Student: What is the target, and what is its site like?

Tutor: It is a DUF3502 domain-containing protein from Clostridia. The site is mostly helical, with an adjoining loop, and mixes hydrophobic and charged side chains.

Student: The target sequence is: MSIGCIPQKDLGFSFDMTPVQTEYAQMQAVEQEYFNPITNGLVEYDEAIDEALKKLDEAGIDCFLEEYQKQFNAFYESKNK

The starting design, an 88-residue minibinder, is: QSSSSSSSSSSSSIISSFFKFIKKNFKKIIKFVLDLFKELDPEREALREERRSPREFIRLVRMFRRQGYSYMEAILKALTVFLEAALA

This is the structural model for those sequences.
Amino acid sequence: MSIGCIPQKDLGFSFDMTPVQTEYAQMQAVEQEYFNPITNGLVEYDEAIDEALKKLDEAGIDCFLEEYQKQFNAFYESKNK
Amino acid sequence: QSSSSSSSSSSSSIISSFFKFIKKNFKKIIKFVLDLFKELDPEREALREERRSPREFIRLVRMFRRQGYSYMEAILKALTVFLEAALA
Repeated sequence: MSIGCIPQKDLGFSFDMTPVQTEYAQMQAVEQEYFNPITNGLVEYDEAIDEALKKLDEAGIDCFLEEYQKQFNAFYESKNK
Repeated sequence: QSSSSSSSSSSSSIISSFFKFIKKNFKKIIKFVLDLFKELDPEREALREERRSPREFIRLVRMFRRQGYSYMEAILKALTVFLEAALA
């Protein structure tokens, strides 16, 4: 299916959000409330983007990314078995 | 691969640095992605960015967004594809 240098995109790592379900739910709410209006053209990008990013920080993106990294490390270790 | 055991410590450092960079610059990465989606003047921006822009990265983000992933997940998944390629 995938040709060239890059294999199929999603076949390797699959993130499990269970350990960060709270952060994930909060980030989803931020996306719906702050990001979707931007992409749907309902608000001005230049006026809305900074607040959207601020809300994303408050939702716990750092914790989410930390868990993502942990799971990728575990995936990479199991791939090397 | 199971016989190649030396990559574990080196790869872990690469992974940590990659995610540290992402965490530090994630707002810029999101803003960059949304600017490209928001600024739809192909004559002005797309033509110039075609040589300088990460076309493959943006294509992956769009693909994951179409699959229903959030912006952050789509960006992370696209970045993960590049990380996997760099580690291979």

How are its substitutions judged?

Tutor: Structures and outcomes alike are computed predictions, not measurements. Each trial alters the best binder so far, the template, and is compared with it.

Student: The first trial changes S to E at position 16 and F to Y at position 64. S16 grazes target Q69, while F64 has no stable contact.

Tutor: Predicted affinity is essentially unchanged, so the template stays. E16 still grazes Q69 and Y64 only brushes target L11, suggesting both are peripheral.

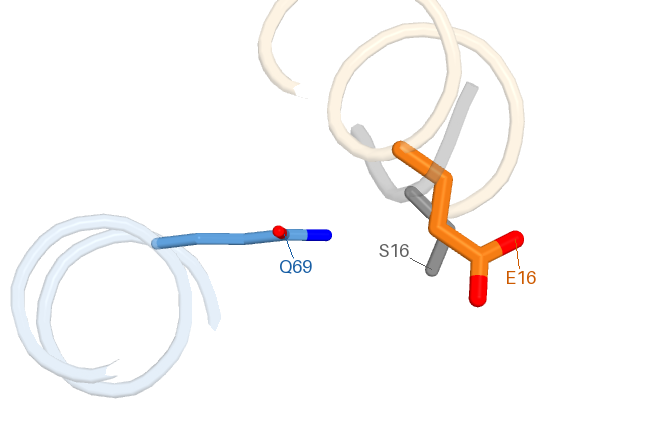
S to E at position 16 beside target Q69, with the old side chain gray, the new orange and target residues blue. Dashes in these pictures mark polar contacts in a single prediction; the description keeps to bonds found in a majority of the models.

Student: What about F to W at position 19 and Y to F at position 71? In helix 1, F19 lies against target Y68, Q69 and F72. In helix 3, Y71 touches target E31 and T39, with a backbone hydrogen bond to E31.

Tutor: The pair is expected to enhance affinity and becomes the template. W19 keeps those neighbours and hydrogen-bonds to target N73, which phenylalanine's ring cannot do. F71 holds E31 but leaves T39. The added bond may help, though neither substitution is tested alone.

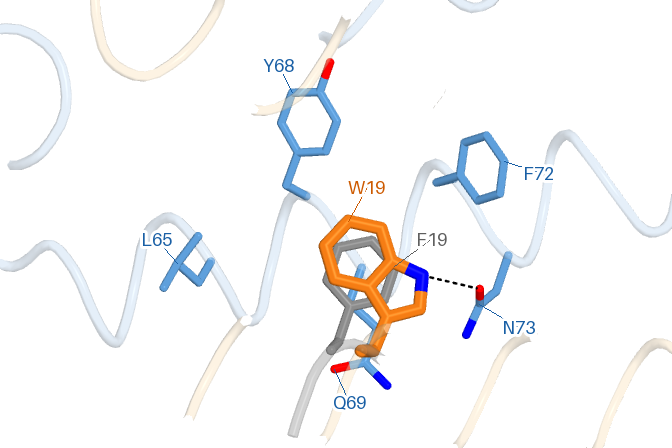
F to W at position 19, with target Y68, Q69, F72 and N73.

Student: Next are K to D at position 77 and E to D at position 84. K77 hydrogen-bonds to the target's F13 backbone; E84 touches target F72 and forms a salt bridge with K79.

Tutor: Predicted binding holds level, and the template stands. D77 bonds to target Y68 instead, while D84 keeps the bridge and reaches target L11 and Y76. New contacts seem to offset old ones.

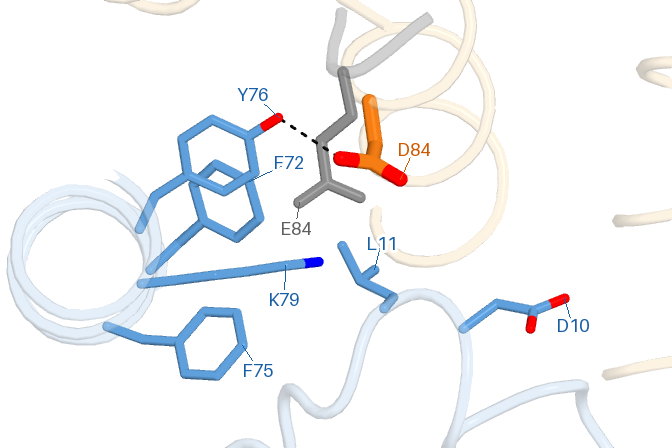
E to D at position 84, with target L11, F72, Y76 and K79.

Student: Take W to V at position 19, K to W at position 31, M to S at position 72 and K to L at position 77. W19 and K77 sit as described; K31 touches target I49 and L53, and M72 meets target M27, F35 and L56.

Tutor: This design is predicted to bind far more weakly and is discarded. It cannot be placed reliably on the target, so its contacts are unknown. Shrinking W19 and M72 plausibly empties two hydrophobic patches.

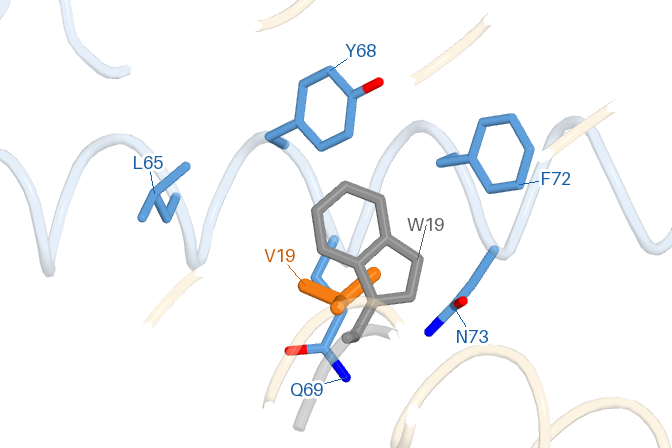
W to V at position 19, with target Y68, Q69, F72 and N73.

Student: And I to Y at position 15, K to M at position 23, L to Y at position 34 and R to D at position 65? I15 touches target Y76, and L34 target Y45. K23 meets target L65, E66 and Q69, bridging to E66; R65 bridges to target E31.

Tutor: Expect a large reduction in affinity; the template stays. Y15 adds target F72 and Y34 shifts to target F35, but both salt bridges vanish, as do the hydrogen bonds of K23 and W19. These combined polar losses may be responsible.

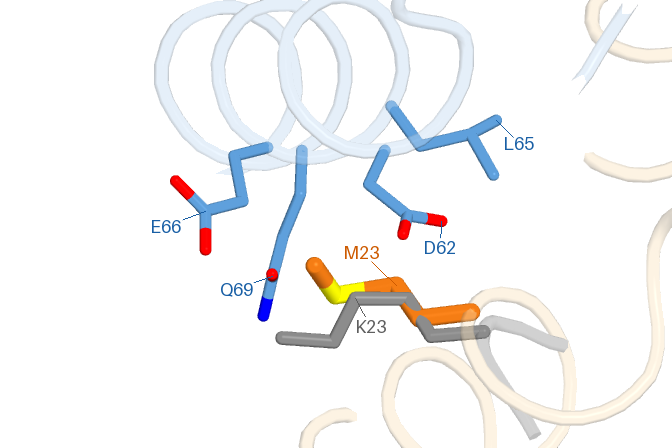
K to M at position 23, with target L65, E66 and Q69.

Student: How about F to Y at position 37 and F to R at position 71? F37 skims target T39, and F71 rests on target E31.

Tutor: They are predicted to diminish binding and are dropped. Y37 makes no lasting contact, and binder K23 leaves target L65. Yet R71 gains a salt bridge to E31 and a hydrogen bond to target N36, so the contacts do not readily explain the result.

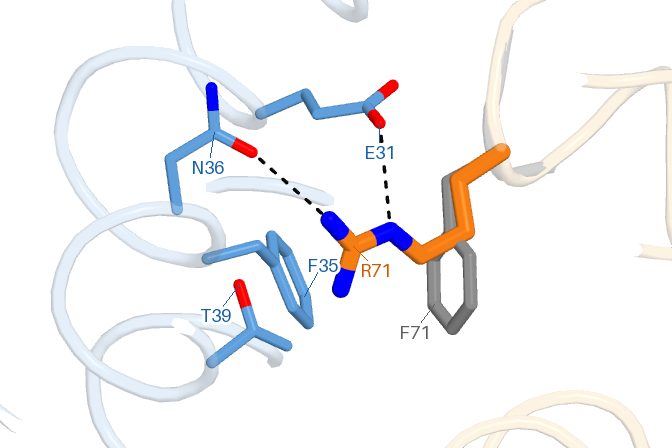
F to R at position 71, with target E31 and N36.

Student: Consider I to V at position 30 and L to M at position 76. I30 touches target F35 and L53; L76 nestles against target F64, L65 and Y68.

Tutor: Expected affinity hardly moves, leaving the template in place. Both replacements keep the same partners, presumably because they remain hydrophobic and similar in size.

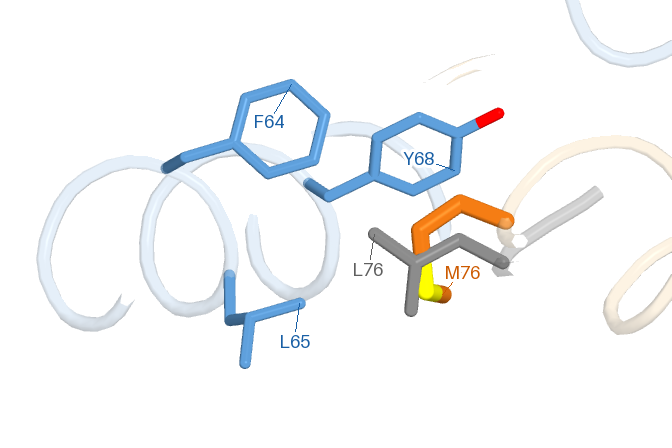
L to M at position 76, with target F64, L65 and Y68.

Student: Now come K to V at position 38, E to L at position 50, M to A at position 72 and E to M at position 84. K38 and E50 lack stable contacts; M72 meets target M27, F35 and L56, and E84 target F72 and K79.

Tutor: Weaker binding is predicted, so none is kept. V38 brushes target I38 and L50 stays free. A72 merely grazes target M27 and I61, and M84 loses the K79 bridge. Either loss could matter.

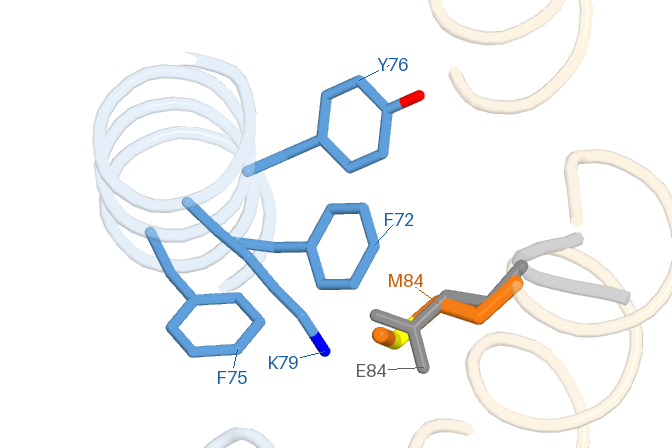
E to M at position 84, with target F72 and K79.

Student: What of S to I at position 11, S to V at position 70, F to A at position 71 and L to D at position 83? On the target, S11 skims Y76, S70 skims Y24, Q28 and E31, F71 holds E31, and L83 touches F72.

Tutor: The set is expected to reduce affinity sharply and is rejected. I11 and V70 make firmer contacts and A71 keeps the backbone bond, but D83 leaves F72, and binder M72 loses its usual partners. Disrupted hydrophobic packing is the likely cost.

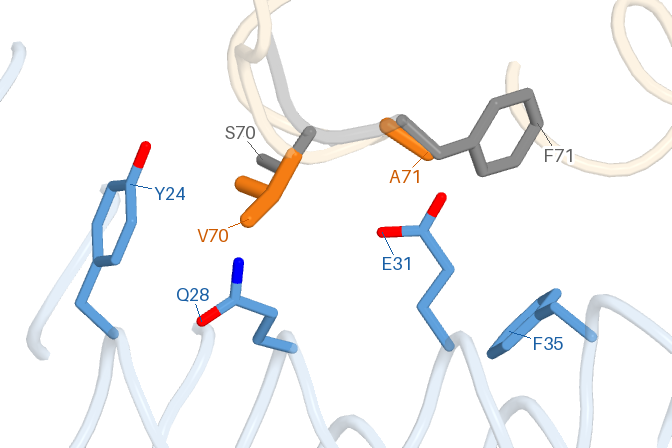
S to V at position 70 and F to A at position 71, with target Y24, Q28 and E31.

Student: Suppose we change K to E at position 27, K to E at position 38, E to R at position 73 and E to F at position 84. K27 touches target L53 and bridges to D57, K38 is free, E73 hydrogen-bonds to target Y24, and E84 bridges to target K79.

Tutor: Much weaker binding is predicted, and the template remains. E27 puts like charge beside D57, E38 stays free, and R73 touches Y24 without the bond. F84 gains target L11, F75 and Y76, apparently too little to offset the repulsion and lost bonds.

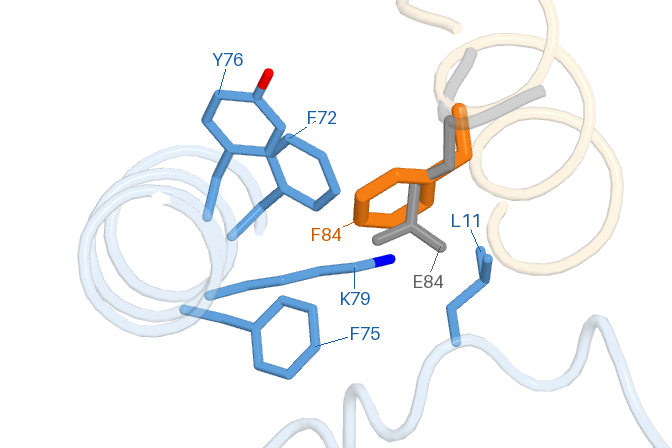
E to F at position 84, with target L11, F72, F75, Y76 and K79.

Student: Then D to N at position 41, R to Q at position 65, S to M at position 70 and K to R at position 77? D41 is free, R65 bridges to target E31, loop residue S70 skims the target, and K77 bonds to its F13 backbone.

Tutor: Together they are predicted to boost binding, giving a new template. M70 settles against target Y24, M27, Q28 and F64, and R77 keeps the backbone bond. N41 and Q65 make no stable contact, so the E31 bridge looks dispensable. Methionine's longer hydrophobic reach is a plausible contributor.

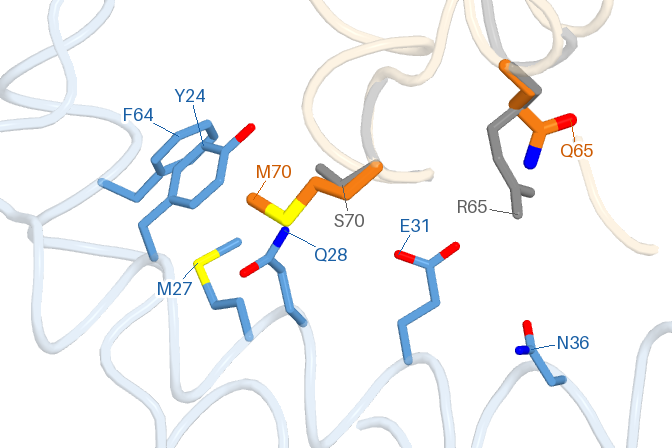
S to M at position 70 and R to Q at position 65, with target Y24, M27, Q28, E31 and F64.

Student: Another trial has K to Y at position 27, E to K at position 73, L to E at position 76 and E to D at position 84. Their respective target partners are L53 and D57; Y24 and Y68; F64, L65 and Y68; and F72 and K79.

Tutor: Predicted affinity falls steeply, and the template stays. No trustworthy arrangement emerges. D84 is tolerated earlier, so suspicion falls on the others, including a charge placed against a hydrophobic patch at position 76.

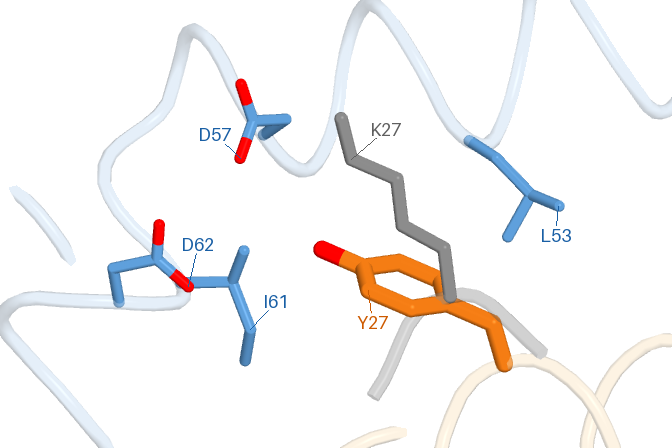
K to Y at position 27, with target L53 and D57.

Student: What about K to A at position 27, R to V at position 77, E to W at position 84 and L to H at position 87? K27 and E84 bridge to target D57 and K79, R77 bonds to target F13, and L87 touches target Y76.

Tutor: This version is predicted to bind more weakly and is set aside. A27 retains only L53, V77 moves to target Q8, and H87 disengages. W84 spreads across target L11, F72, F75, Y76 and K79, but seemingly cannot make up for those losses and both missing bridges.

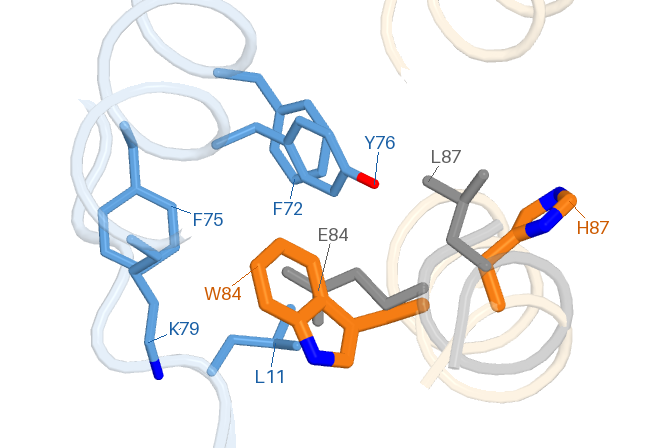
E to W at position 84 and L to H at position 87, with target F72, Y76 and K79.

Student: And L to M at position 34 with S to E at position 53? L34 touches target F35 and Y45; S53 has no regular partner.

Tutor: No appreciable change in affinity is expected, so neither is adopted here. E53 stays free, and M34 adds target I38, apparently too small a gain to register.

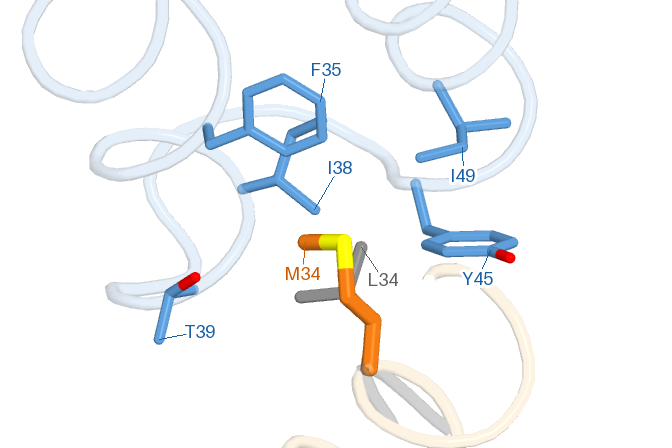
L to M at position 34, with target F35, I38 and Y45.

Student: Take K to R at position 23, F to I at position 37, E to V at position 73 and L to N at position 76. On the target, K23 bonds to E66 and Q69, F37 skims T39, E73 bonds to Y24, and L76 meets F64, L65 and Y68.

Tutor: They are predicted to diminish binding greatly, and the template holds. R23 touches only L65, I37 loses contact, V73 meets Y24 and F64 without bonding, and N76 keeps only Y68. Polar bonds and hydrophobic packing probably suffer together.

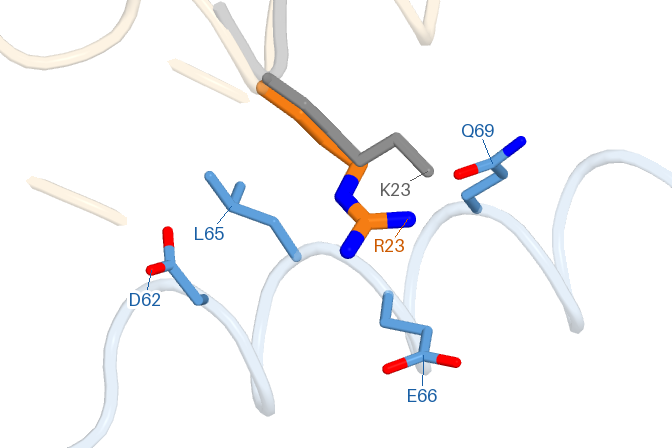
K to R at position 23, with target L65, E66 and Q69.

Student: Next are K to H at position 27, Q to M at position 67, E to I at position 73 and L to S at position 76. Q67 is free, while the others engage target D57, Y24 and the patch around L65, respectively.

Tutor: A severe drop in affinity is expected, so these go too. The modelled placement is too uncertain to read. Small, polar serine likely suits that patch poorly, though positions 27 and 73 also lose their charges.

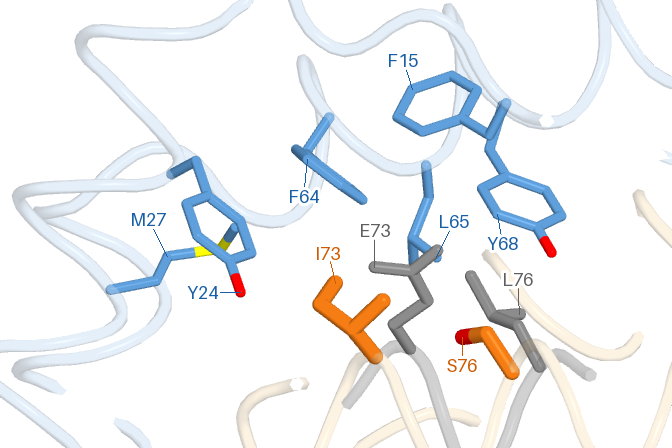
L to S at position 76 and E to I at position 73, with target Y24, F64, L65 and Y68.

Student: How about S to K at position 12, L to M at position 34, P to A at position 54 and T to L at position 80? S12 and P54 lack stable contacts, L34 touches target F35 and Y45, and T80, in helix 3, touches target F72.

Tutor: This design is predicted to bind more tightly and becomes the template. On the target, L80 reaches L11, Y68 and F72, M34 adds I38 and I49, and K12 grazes E77; A54 stays free. Since M34 makes little difference earlier, leucine filling an aromatic patch is an appealing explanation, though it is not isolated.

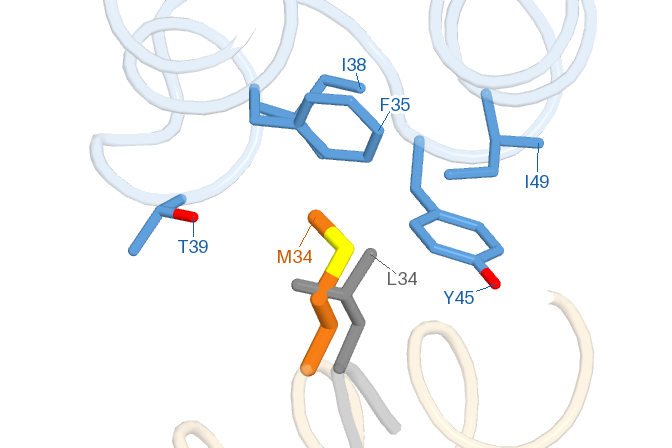
L to M at position 34, with target F35, I38, Y45 and I49.

Student: And F to L at position 57 with V to T at position 81? F57 has no stable contact, and V81 skims target Q8, K9 and L11.

Tutor: Predicted binding is much the same, and the template stays. L57 remains free and T81 just brushes L11, so both seem marginal to the interface.

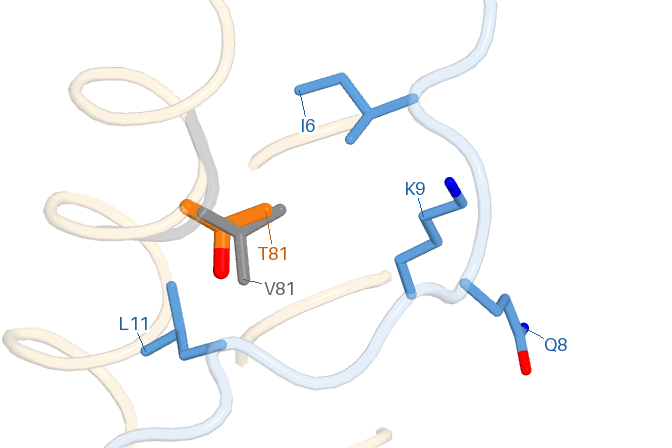
V to T at position 81, with target Q8, K9 and L11.

Student: Which design is best overall?

Tutor: The current template, which carries W19, F71, N41, Q65, M70, R77, K12, M34, A54 and L80. Its modelled interface is confident, and it is predicted to bind far more tightly than the start.

Its sequence is: QSSSSSSSSSSKSIISSFWKFIKKNFKKIIKFVMDLFKELNPEREALREERRSAREFIRLVRMFQRQGYMFMEAILRALLVFLEAALA

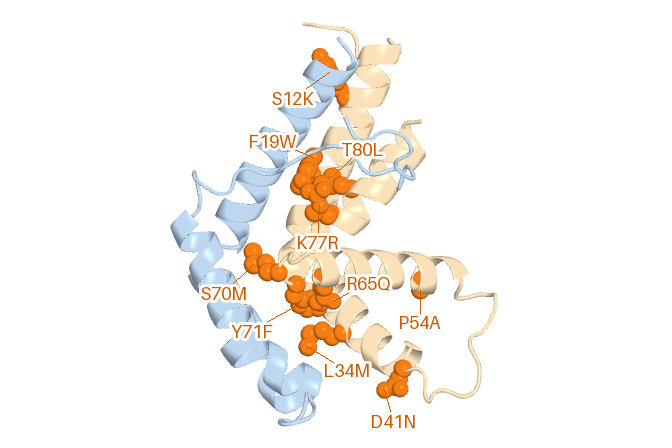
The final complex, with the target pale blue, the binder pale orange and side chains that differ from the start as orange spheres.

Student: So what does this target want from a binder?

Tutor: The predictions favor broad hydrophobic coverage from helices 1 and 3 and the loop at position 70. Binder W19, L80 and L83 gather around target F72, M70 covers target Y24 and M27, and M72 meets target M27, F35 and L56. Position 76 suits leucine or methionine against target L65 and Y68, while binder F26, I30 and M34 extend the nonpolar face.

They also favor specific polar partners: binder K23 for target E66, K27 for target D57, E73 for target Y24, and an acid at position 84 for target K79.

Avoid shrinking positions 19 and 72, putting polar side chains at 76 or 83, reversing the charge at 27, or trading salt bridges at 27 and 84 for other contacts. These warnings are inferences, since the substitutions come in groups.